# Shaping a nanobody against a Legionella GrpB/acetyltransferase protein

A site that mixes aromatic rings with charged and polar groups poses a chemical trade-off: a binder has to cover the nonpolar surface without stripping water from polar atoms that it cannot pair. The target here, the multifunctional nucleotidyltransferase/glutamate rich protein GrpB/ribosomal protein alanine acetyltransferase from Legionella, presented such a site across helices, strands and loops. All structures and binding outcomes below were computed, not measured.

Target sequence, possibly a single domain of the protein: MNAVNIILETKRLILKQPILSDFDGLLQLRTDPQVMQYIGTGDIQTENQVKEFIENAKLYSDEYGLGFYSVFEKETNDFIGQAGLFHLGFNVNQPDIELAYILHTKYWNKGYATELANFSRERLLNYK

Starting nanobody (VHH): QVQLQESGGGLVQAGGSLRLSCAASAANSKVLVMGWYRQAPGKERAAAAAAFSGGFTYAADSVKGRFTISRDNAKNTVYLQMNSLKPEDTAVYYCAATVVGGGGEPYWGQGTQVTVSS

In silico complex, binder last:
Amino acid sequence: MNAVNIILETKRLILKQPILSDFDGLLQLRTDPQVMQYIGTGDIQTENQVKEFIENAKLYSDEYGLGFYSVFEKETNDFIGQAGLFHLGFNVNQPDIELAYILHTKYWNKGYATELANFSRERLLNYK
Amino acid sequence: QVQLQESGGGLVQAGGSLRLSCAASAANSKVLVMGWYRQAPGKERAAAAAAFSGGFTYAADSVKGRFTISRDNAKNTVYLQMNSLKPEDTAVYYCAATVVGGGGEPYWGQGTQVTVSS
Repeated sequence: MNAVNIILETKRLILKQPILSDFDGLLQLRTDPQVMQYIGTGDIQTENQVKEFIENAKLYSDEYGLGFYSVFEKETNDFIGQAGLFHLGFNVNQPDIELAYILHTKYWNKGYATELANFSRERLLNYK
Repeated sequence: QVQLQESGGGLVQAGGSLRLSCAASAANSKVLVMGWYRQAPGKERAAAAAAFSGGFTYAADSVKGRFTISRDNAKNTVYLQMNSLKPEDTAVYYCAATVVGGGGEPYWGQGTQVTVSS
């Protein structure tokens, strides 16, 4: 199975499959208690957990064509967070797709979450 | 060849807590998703919570805020902390796991009974 390098765009954002060079941005995001309090158990993550996430996100995307994306601001090329489009409950045997996103706190309240939500709705409408 | 072993079920009064765990033994397989489904008497099995690596999780609306899923990837083990239990949470809870190359078909545990009395 060939790897798929997906680059998706919104008005201000570029979404790319996560790669190891994203590690520093992902680690900063996932060790920030203000961000992580809303994720899972609320615990910050270790370096190994972040590396494992990058590997597993690639495996998921390679197998199912959906998955988790590193999100960059087009104008600055700053890493701003993560977005995901994945089957509801991670169950690929049903058609519903869930959107998730995790953004660095300095990019909150700038309309990026709404932009990602609108992008996800448009992609799902065109995917059928 | 994935085998799942659940533990932690039992009888508890409403308002109480239980913690379920499920360990996967997955020789030569990479586990992608682990989670919990539940089946109440006379109902279909339904997803309660699921965890992907790195903190992305799912929880059904009926359990959000009360159930917390967590995962230890090194041990291929998933935990479900169930707080503020209600009688309608009474069900057999099944661990589920999917692996790379499995086409999304979950492996299932044998189930553990959770009974919440009024």

Residues were numbered sequentially along each chain, not by an antibody scheme. Each design was made from, and compared with, the best sequence up to that point, called the parent sequence.

## The CDR2 and CDR3 loops

The first design, G54P+V100A+G101R, was expected to be a stronger binder than the start and became the parent sequence. In CDR2, binder G54 had made backbone hydrogen bonds to target R30 and Q45, whereas proline rested against target Q49. In CDR3, A100 still touched target L59, and R101 kept the backbone bond to target E63. Binder S53 lost target N56, and binder F56 lost target I102. These contacts did not explain the gain, and no substitution could be credited alone.

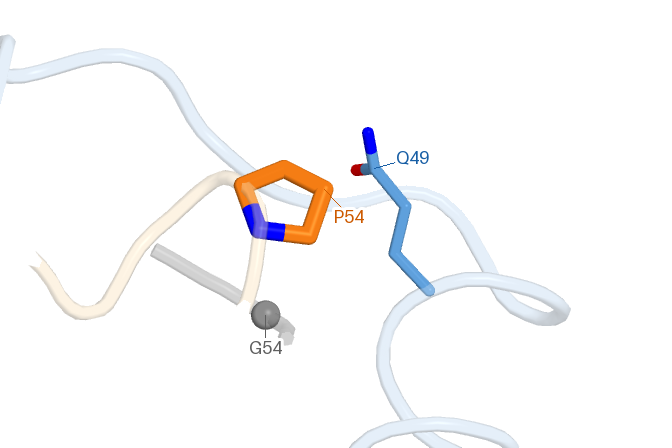
G54P near target Q49, with the old binder laid onto the new pose, the old residue in gray, the new one in orange and the target in blue. These views use one predicted model apiece and draw its polar contacts as dashes; the text follows the consensus of the predictions, so the two can differ.

With F52H, the nanobody was expected to be a weaker binder. Binder F52 had sat among target F53, N56, A57, Y60 and F90. Histidine kept those neighbors, adding target F68 and a backbone hydrogen bond to N56, although contacts in CDR1 and CDR3 lapsed. Burying a more polar ring in this aromatic pocket probably cost more than the additions returned.

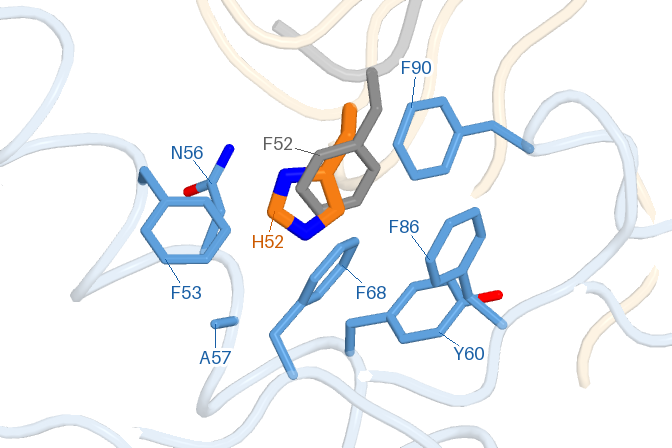
F52H among target F53, N56, A57, Y60, F68, F86 and F90.

F56G was expected to give a far weaker binder. The binder's phenylalanine had lain against target F53, F68, F86 and F90, and without it the complex could not be modelled reliably. Glycine presumably left that hydrophobic surface uncovered and loosened CDR2.

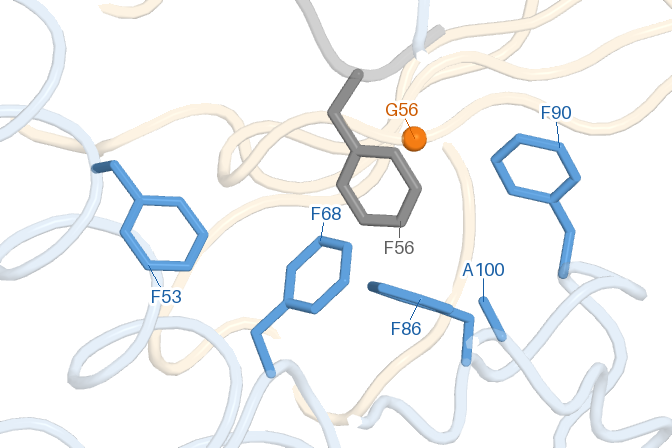
F56G with target F53, F68, F86, F90 and A100.

## Around target Y60, E63 and F90

The CDR1 substitution V33Q left predicted binding about unchanged and was not kept. Valine had touched the ring of target F90, while glutamine hydrogen-bonded to that residue's backbone and leaned on target Y60. Gains and losses elsewhere also suggested an even exchange.

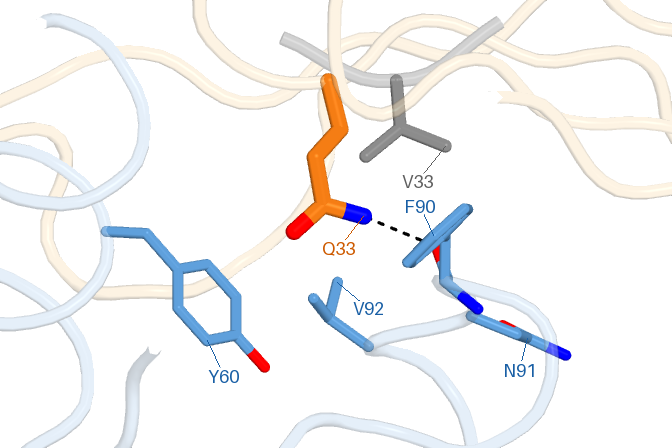
V33Q beside target Y60, F90, N91 and V92.

A weaker binder was expected from R101S+G102P+G104H. In the parent sequence, binder residues 101 to 103 had hydrogen-bonded through their backbone to target E63, and G104 had done so to target Y64 and N93. Afterwards, binder S101 and P102 only grazed E63, G103 lost its bond, and H104 found no lasting partner. Proline lacks a backbone NH to offer a carboxylate, which may have contributed.

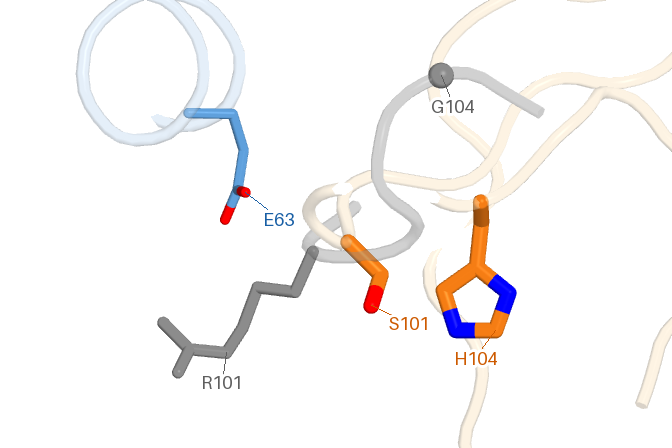
G104H and R101S near target E63, with the old binder laid onto the new pose.

P54F was expected to make a much weaker binder. The compact proline had rested on target Q49, but the phenylalanine variant had no trustworthy pose from which to read contacts. A large ring may have been hard to fit at this point in CDR2.

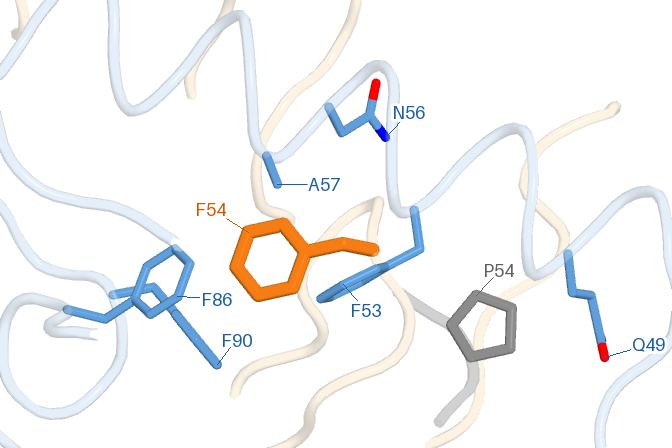
P54F laid onto the earlier pose, with target Q49, F53, N56, A57, F86 and F90.

The F52Y+G103M design was expected to be a weaker binder. The nanobody shifted, and its Y52 left target F53, N56 and A57, lying instead among Y60, F68, F86 and F90 with a hydrogen bond to the H87 backbone. Binder F56 also lost target F53, while M103 retained the backbone bond to target E63. The hydroxyl's need for a partner may have displaced the ring, though neither substitution was tested alone.

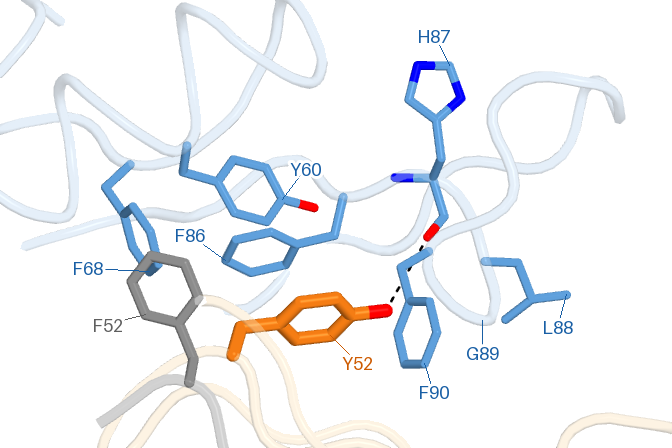
F52Y with target Y60, F68, F86, H87, L88, G89 and F90.

## CDR3 and neighboring CDR1

For G104F, the prediction was a weaker binder. Glycine's backbone hydrogen bonds to target Y64 and N93 gave way to ring packing against target Y64 and V92, and binder A100 lost target L59. Both designs with a ring at 104 lost those bonds, suggesting that they depended on a backbone shape most accessible to glycine.

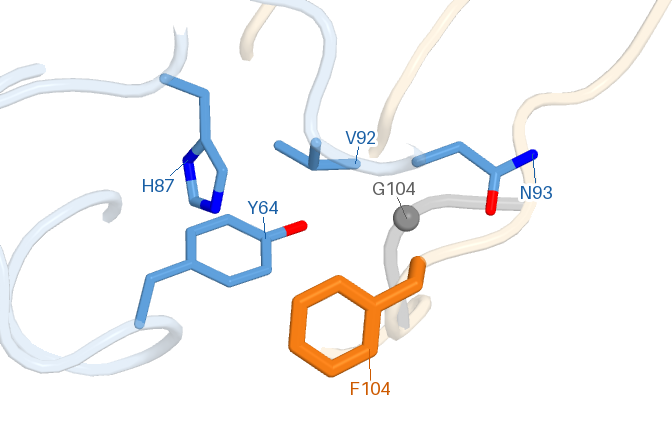
G104F beside target Y64, H87, V92 and N93.

T98P was expected to yield a stronger binder and was carried forward. Neither threonine nor proline held a stable contact with the target. Elsewhere, binder L32, A50 and S53 gained packing on target Y60, F90 and F53, respectively, while contacts with target A57, Q49 and L59 were lost from binder F52, P54 and A100. Proline may have acted indirectly, restricting the base of CDR3 and changing how the other loops settled.

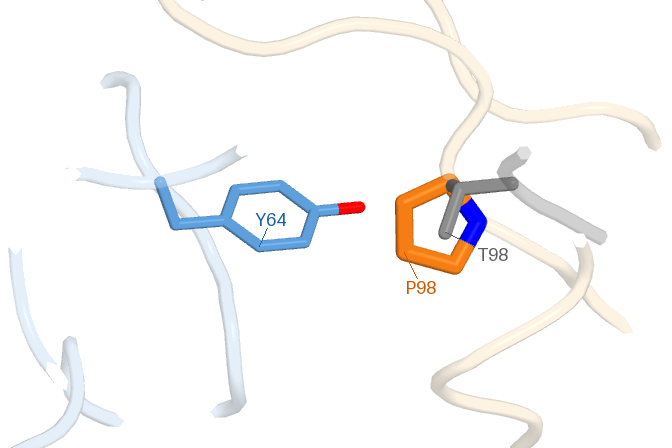
T98P with target Y64.

L32I+V99I produced what was expected to be a far weaker binder. Binder L32 had lain along target N56, L59 and Y60. Isoleucine packed against L59, Y60 and E63 and made a backbone bond to N56, while position 99 went from no regular contact to brushing target E63. The pose moved toward target N91, and CDR2 gave up contacts with target R30, Q45 and F53. Even conservative substitutions could apparently reseat the whole nanobody.

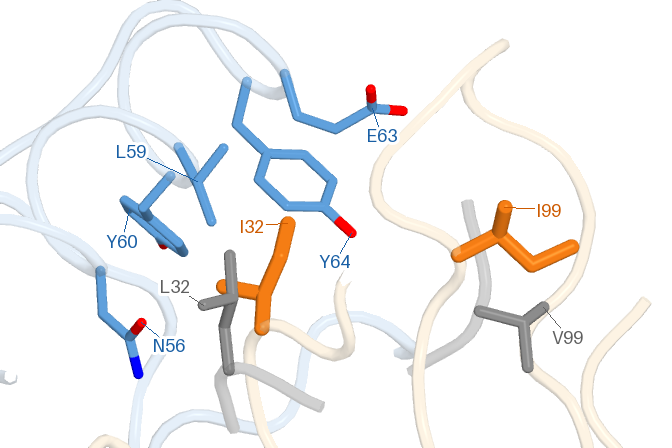
L32I and V99I with target N56, L59, Y60, E63 and Y64.

## CDR2 and the aromatic pocket

With A51Y+F52D, a much weaker binder was expected. Binder A51 had only skimmed target F90, but F52 had been enclosed by target F53, N56, Y60, F68 and F90. No dependable pose emerged for the variant. A carboxylate would be costly to bury there, although the added bulk at 51 could also have mattered.

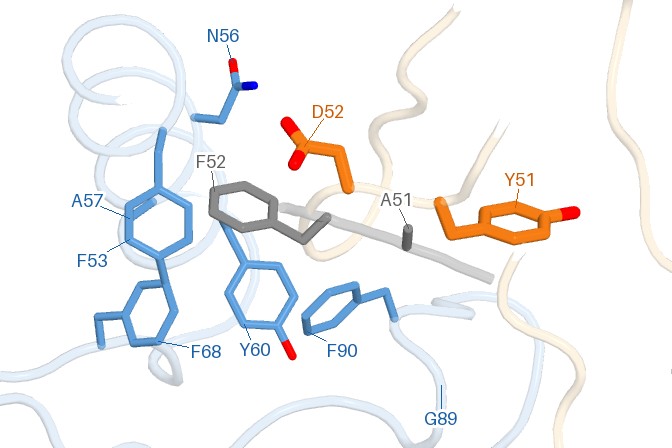
F52D and A51Y with target F53, N56, A57, Y60, F68, G89 and F90.

F52Y+F56W was expected to be a far weaker binder. Tyrosine kept the neighbors of binder F52 and added hydrogen bonds to the target backbone at N56 and A57. Tryptophan covered much the same surface as binder F56, except for target F86. Binder S53 and N73 lost their packing on target F53 and E52. These modest changes did not explain so large a drop, though crowding by the larger side chains was a possibility.

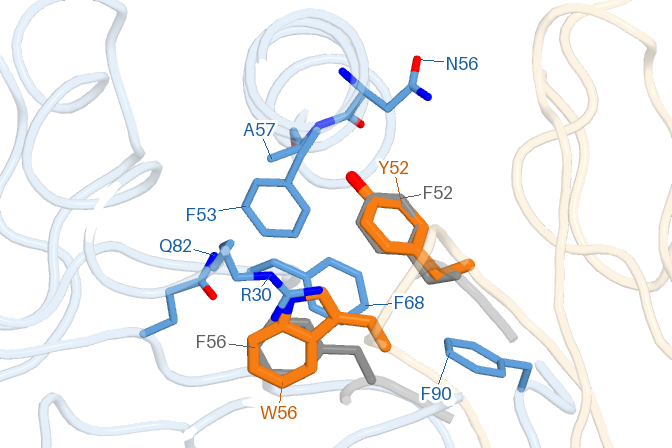
F56W and F52Y with target R30, F53, N56, A57, F68, Q82 and F90.

The pair S53A+P54F was predicted to give a much weaker binder. Binder P54 had touched target Q45 and made a backbone bond to target R30. Phenylalanine instead entered the pocket of target F53, N56, A57, Y60 and F68, while position 53 moved from target F53 to N56. In the shifted pose, binder F52 lost much of that pocket and met target F86, suggesting that the two rings competed for one space.

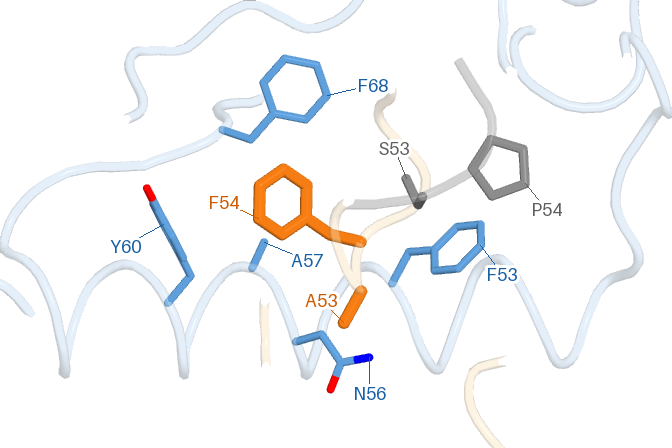
P54F and S53A with target F53, N56, A57, Y60 and F68, the old binder laid onto the new pose.

P54F alone, now on the parent sequence containing P98, was again expected to be a far weaker binder. Where proline had engaged target R30 and Q45, the variant could not be placed with confidence. The poor fit of phenylalanine thus held on both backgrounds.

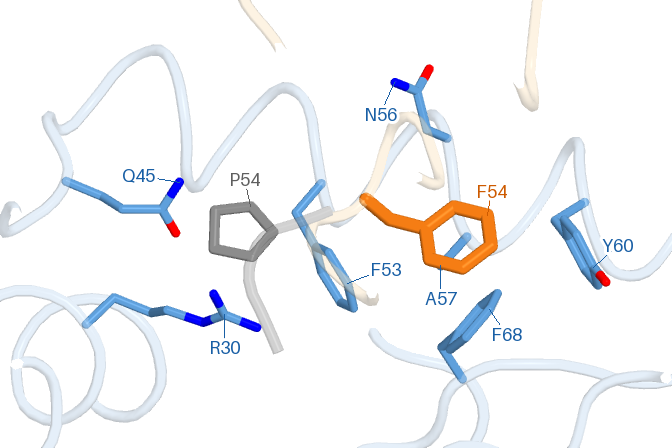
P54F laid onto the earlier pose, with target R30, Q45, F53, N56, A57, Y60 and F68.

## The rim of the interface

In CDR3, P106I was expected to make the nanobody a weaker binder. Proline had no persistent target contact, whereas isoleucine reached target V92 and N93. The pose shifted, however, taking binder L32 off target N56 and Y60 and breaking the bond from binder P54 to target R30. The new packing apparently did not repay those losses.

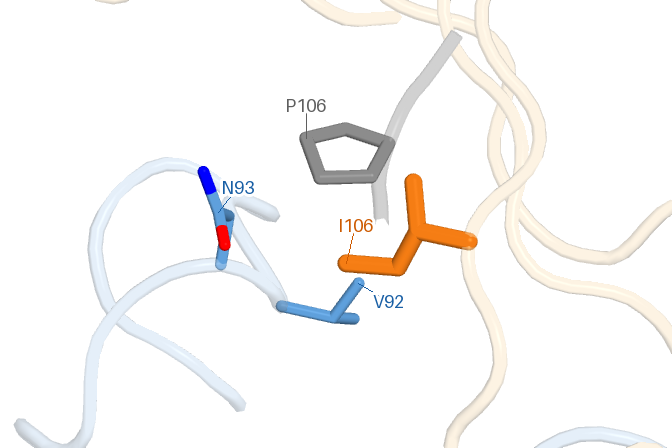
P106I beside target V92 and N93.

Y58R, in CDR2, gave a design expected to be a weaker binder. Tyrosine had covered target L88, G89 and F90. Arginine exchanged L88 for target F86 and formed a salt bridge with target E98, as the nanobody moved and its P54 lost target R30. A flat ring probably suited this target loop better than a flexible, charged side chain.

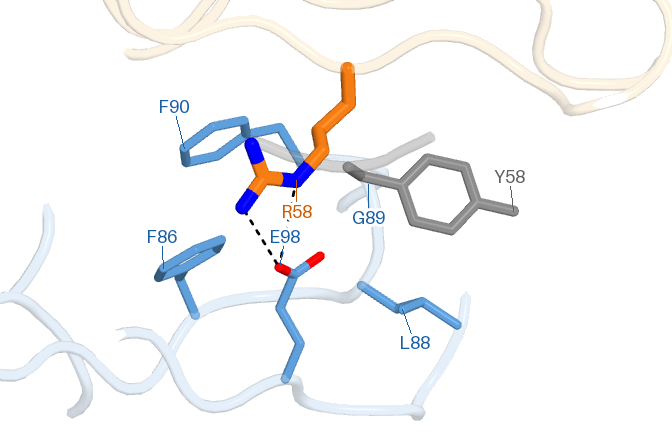
Y58R with target F86, L88, G89, F90 and E98.

A far weaker binder was expected from P54G+T57D+A100V, which restored two starting residues. Glycine lost proline's bond to target R30 and its packing on Q45. Binder positions 57 and 100 made only glancing contacts before and after, and binder F56 lost target G84. A looser CDR2 or the new charge could have been responsible, but the effects were not separable.

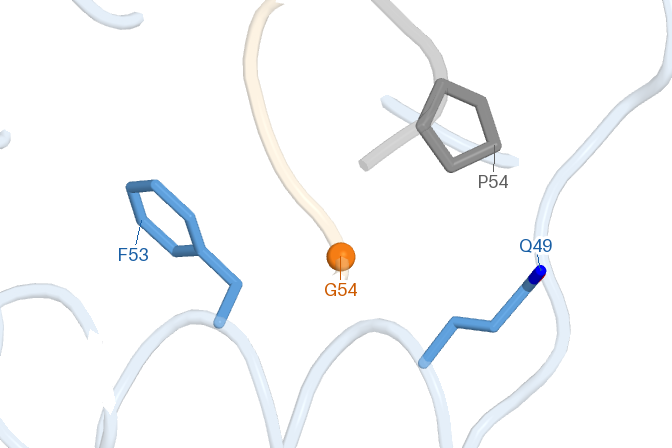
P54G near target Q49 and F53, with the old binder laid onto the new pose.

A100P+G103S was expected to be a stronger binder, and both substitutions were kept. Like alanine, binder P100 only brushed target E63 and Y64, and position 103 had no stable contact in either form. The gains lay elsewhere: a salt bridge from binder K30 to target E55 and a hydrogen bond from binder N73 to target E52. Local contacts offered no explanation, though a less flexible CDR3 was plausible.

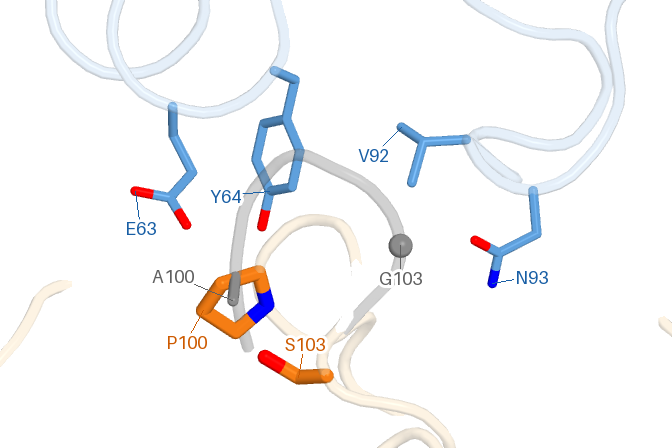
A100P and G103S with target E63, Y64, V92 and N93.

## The interface as a whole

The best design carried G54P+T98P+V100P+G101R+G103S relative to the start. It was expected to be a far stronger binder than the starting nanobody, and its interface was modelled with confidence.

Final sequence: QVQLQESGGGLVQAGGSLRLSCAASAANSKVLVMGWYRQAPGKERAAAAAAFSPGFTYAADSVKGRFTISRDNAKNTVYLQMNSLKPEDTAVYYCAAPVPRGSGEPYWGQGTQVTVSS

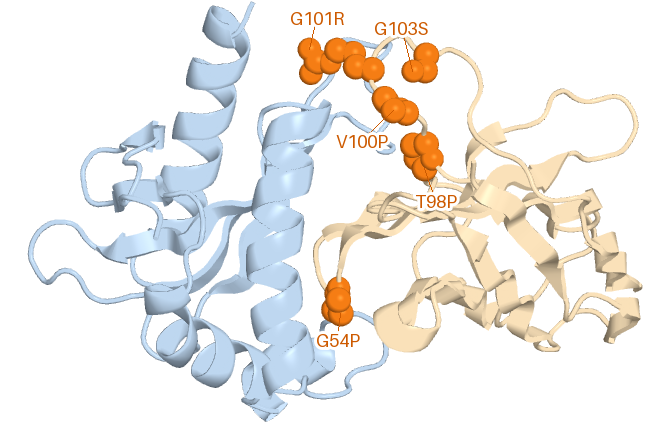
The final complex, with the target in pale blue, the binder in pale orange and side chains that differ from the start as orange spheres.

The predictions favored an aromatic CDR2 core. Binder F52 filled the pocket of target F53, N56, Y60, F68 and F90, binder F56 lay over the target strands around Q82 to G84, A100 and I102, and binder Y58 covered target L88 to F90. Binder L32 and V33 supported this core near target Y60, with glutamine tolerated at 33, while binder K30 and N73 supplied polar partners for target E55, N56 and E52.

Around that core, the favored designs had proline at binder positions 54, 98, 100 and 106 and glycine at 104, probably for loop shape more than for contact. The predictions went against designs with a more polar residue at 52, glycine or tryptophan at 56, phenylalanine at 54, arginine at 58, a ring at 104 or the L32I+V99I pair, although several of these were seen only in combination. Added contacts did not improve predicted binding when they came with a shift in the pose.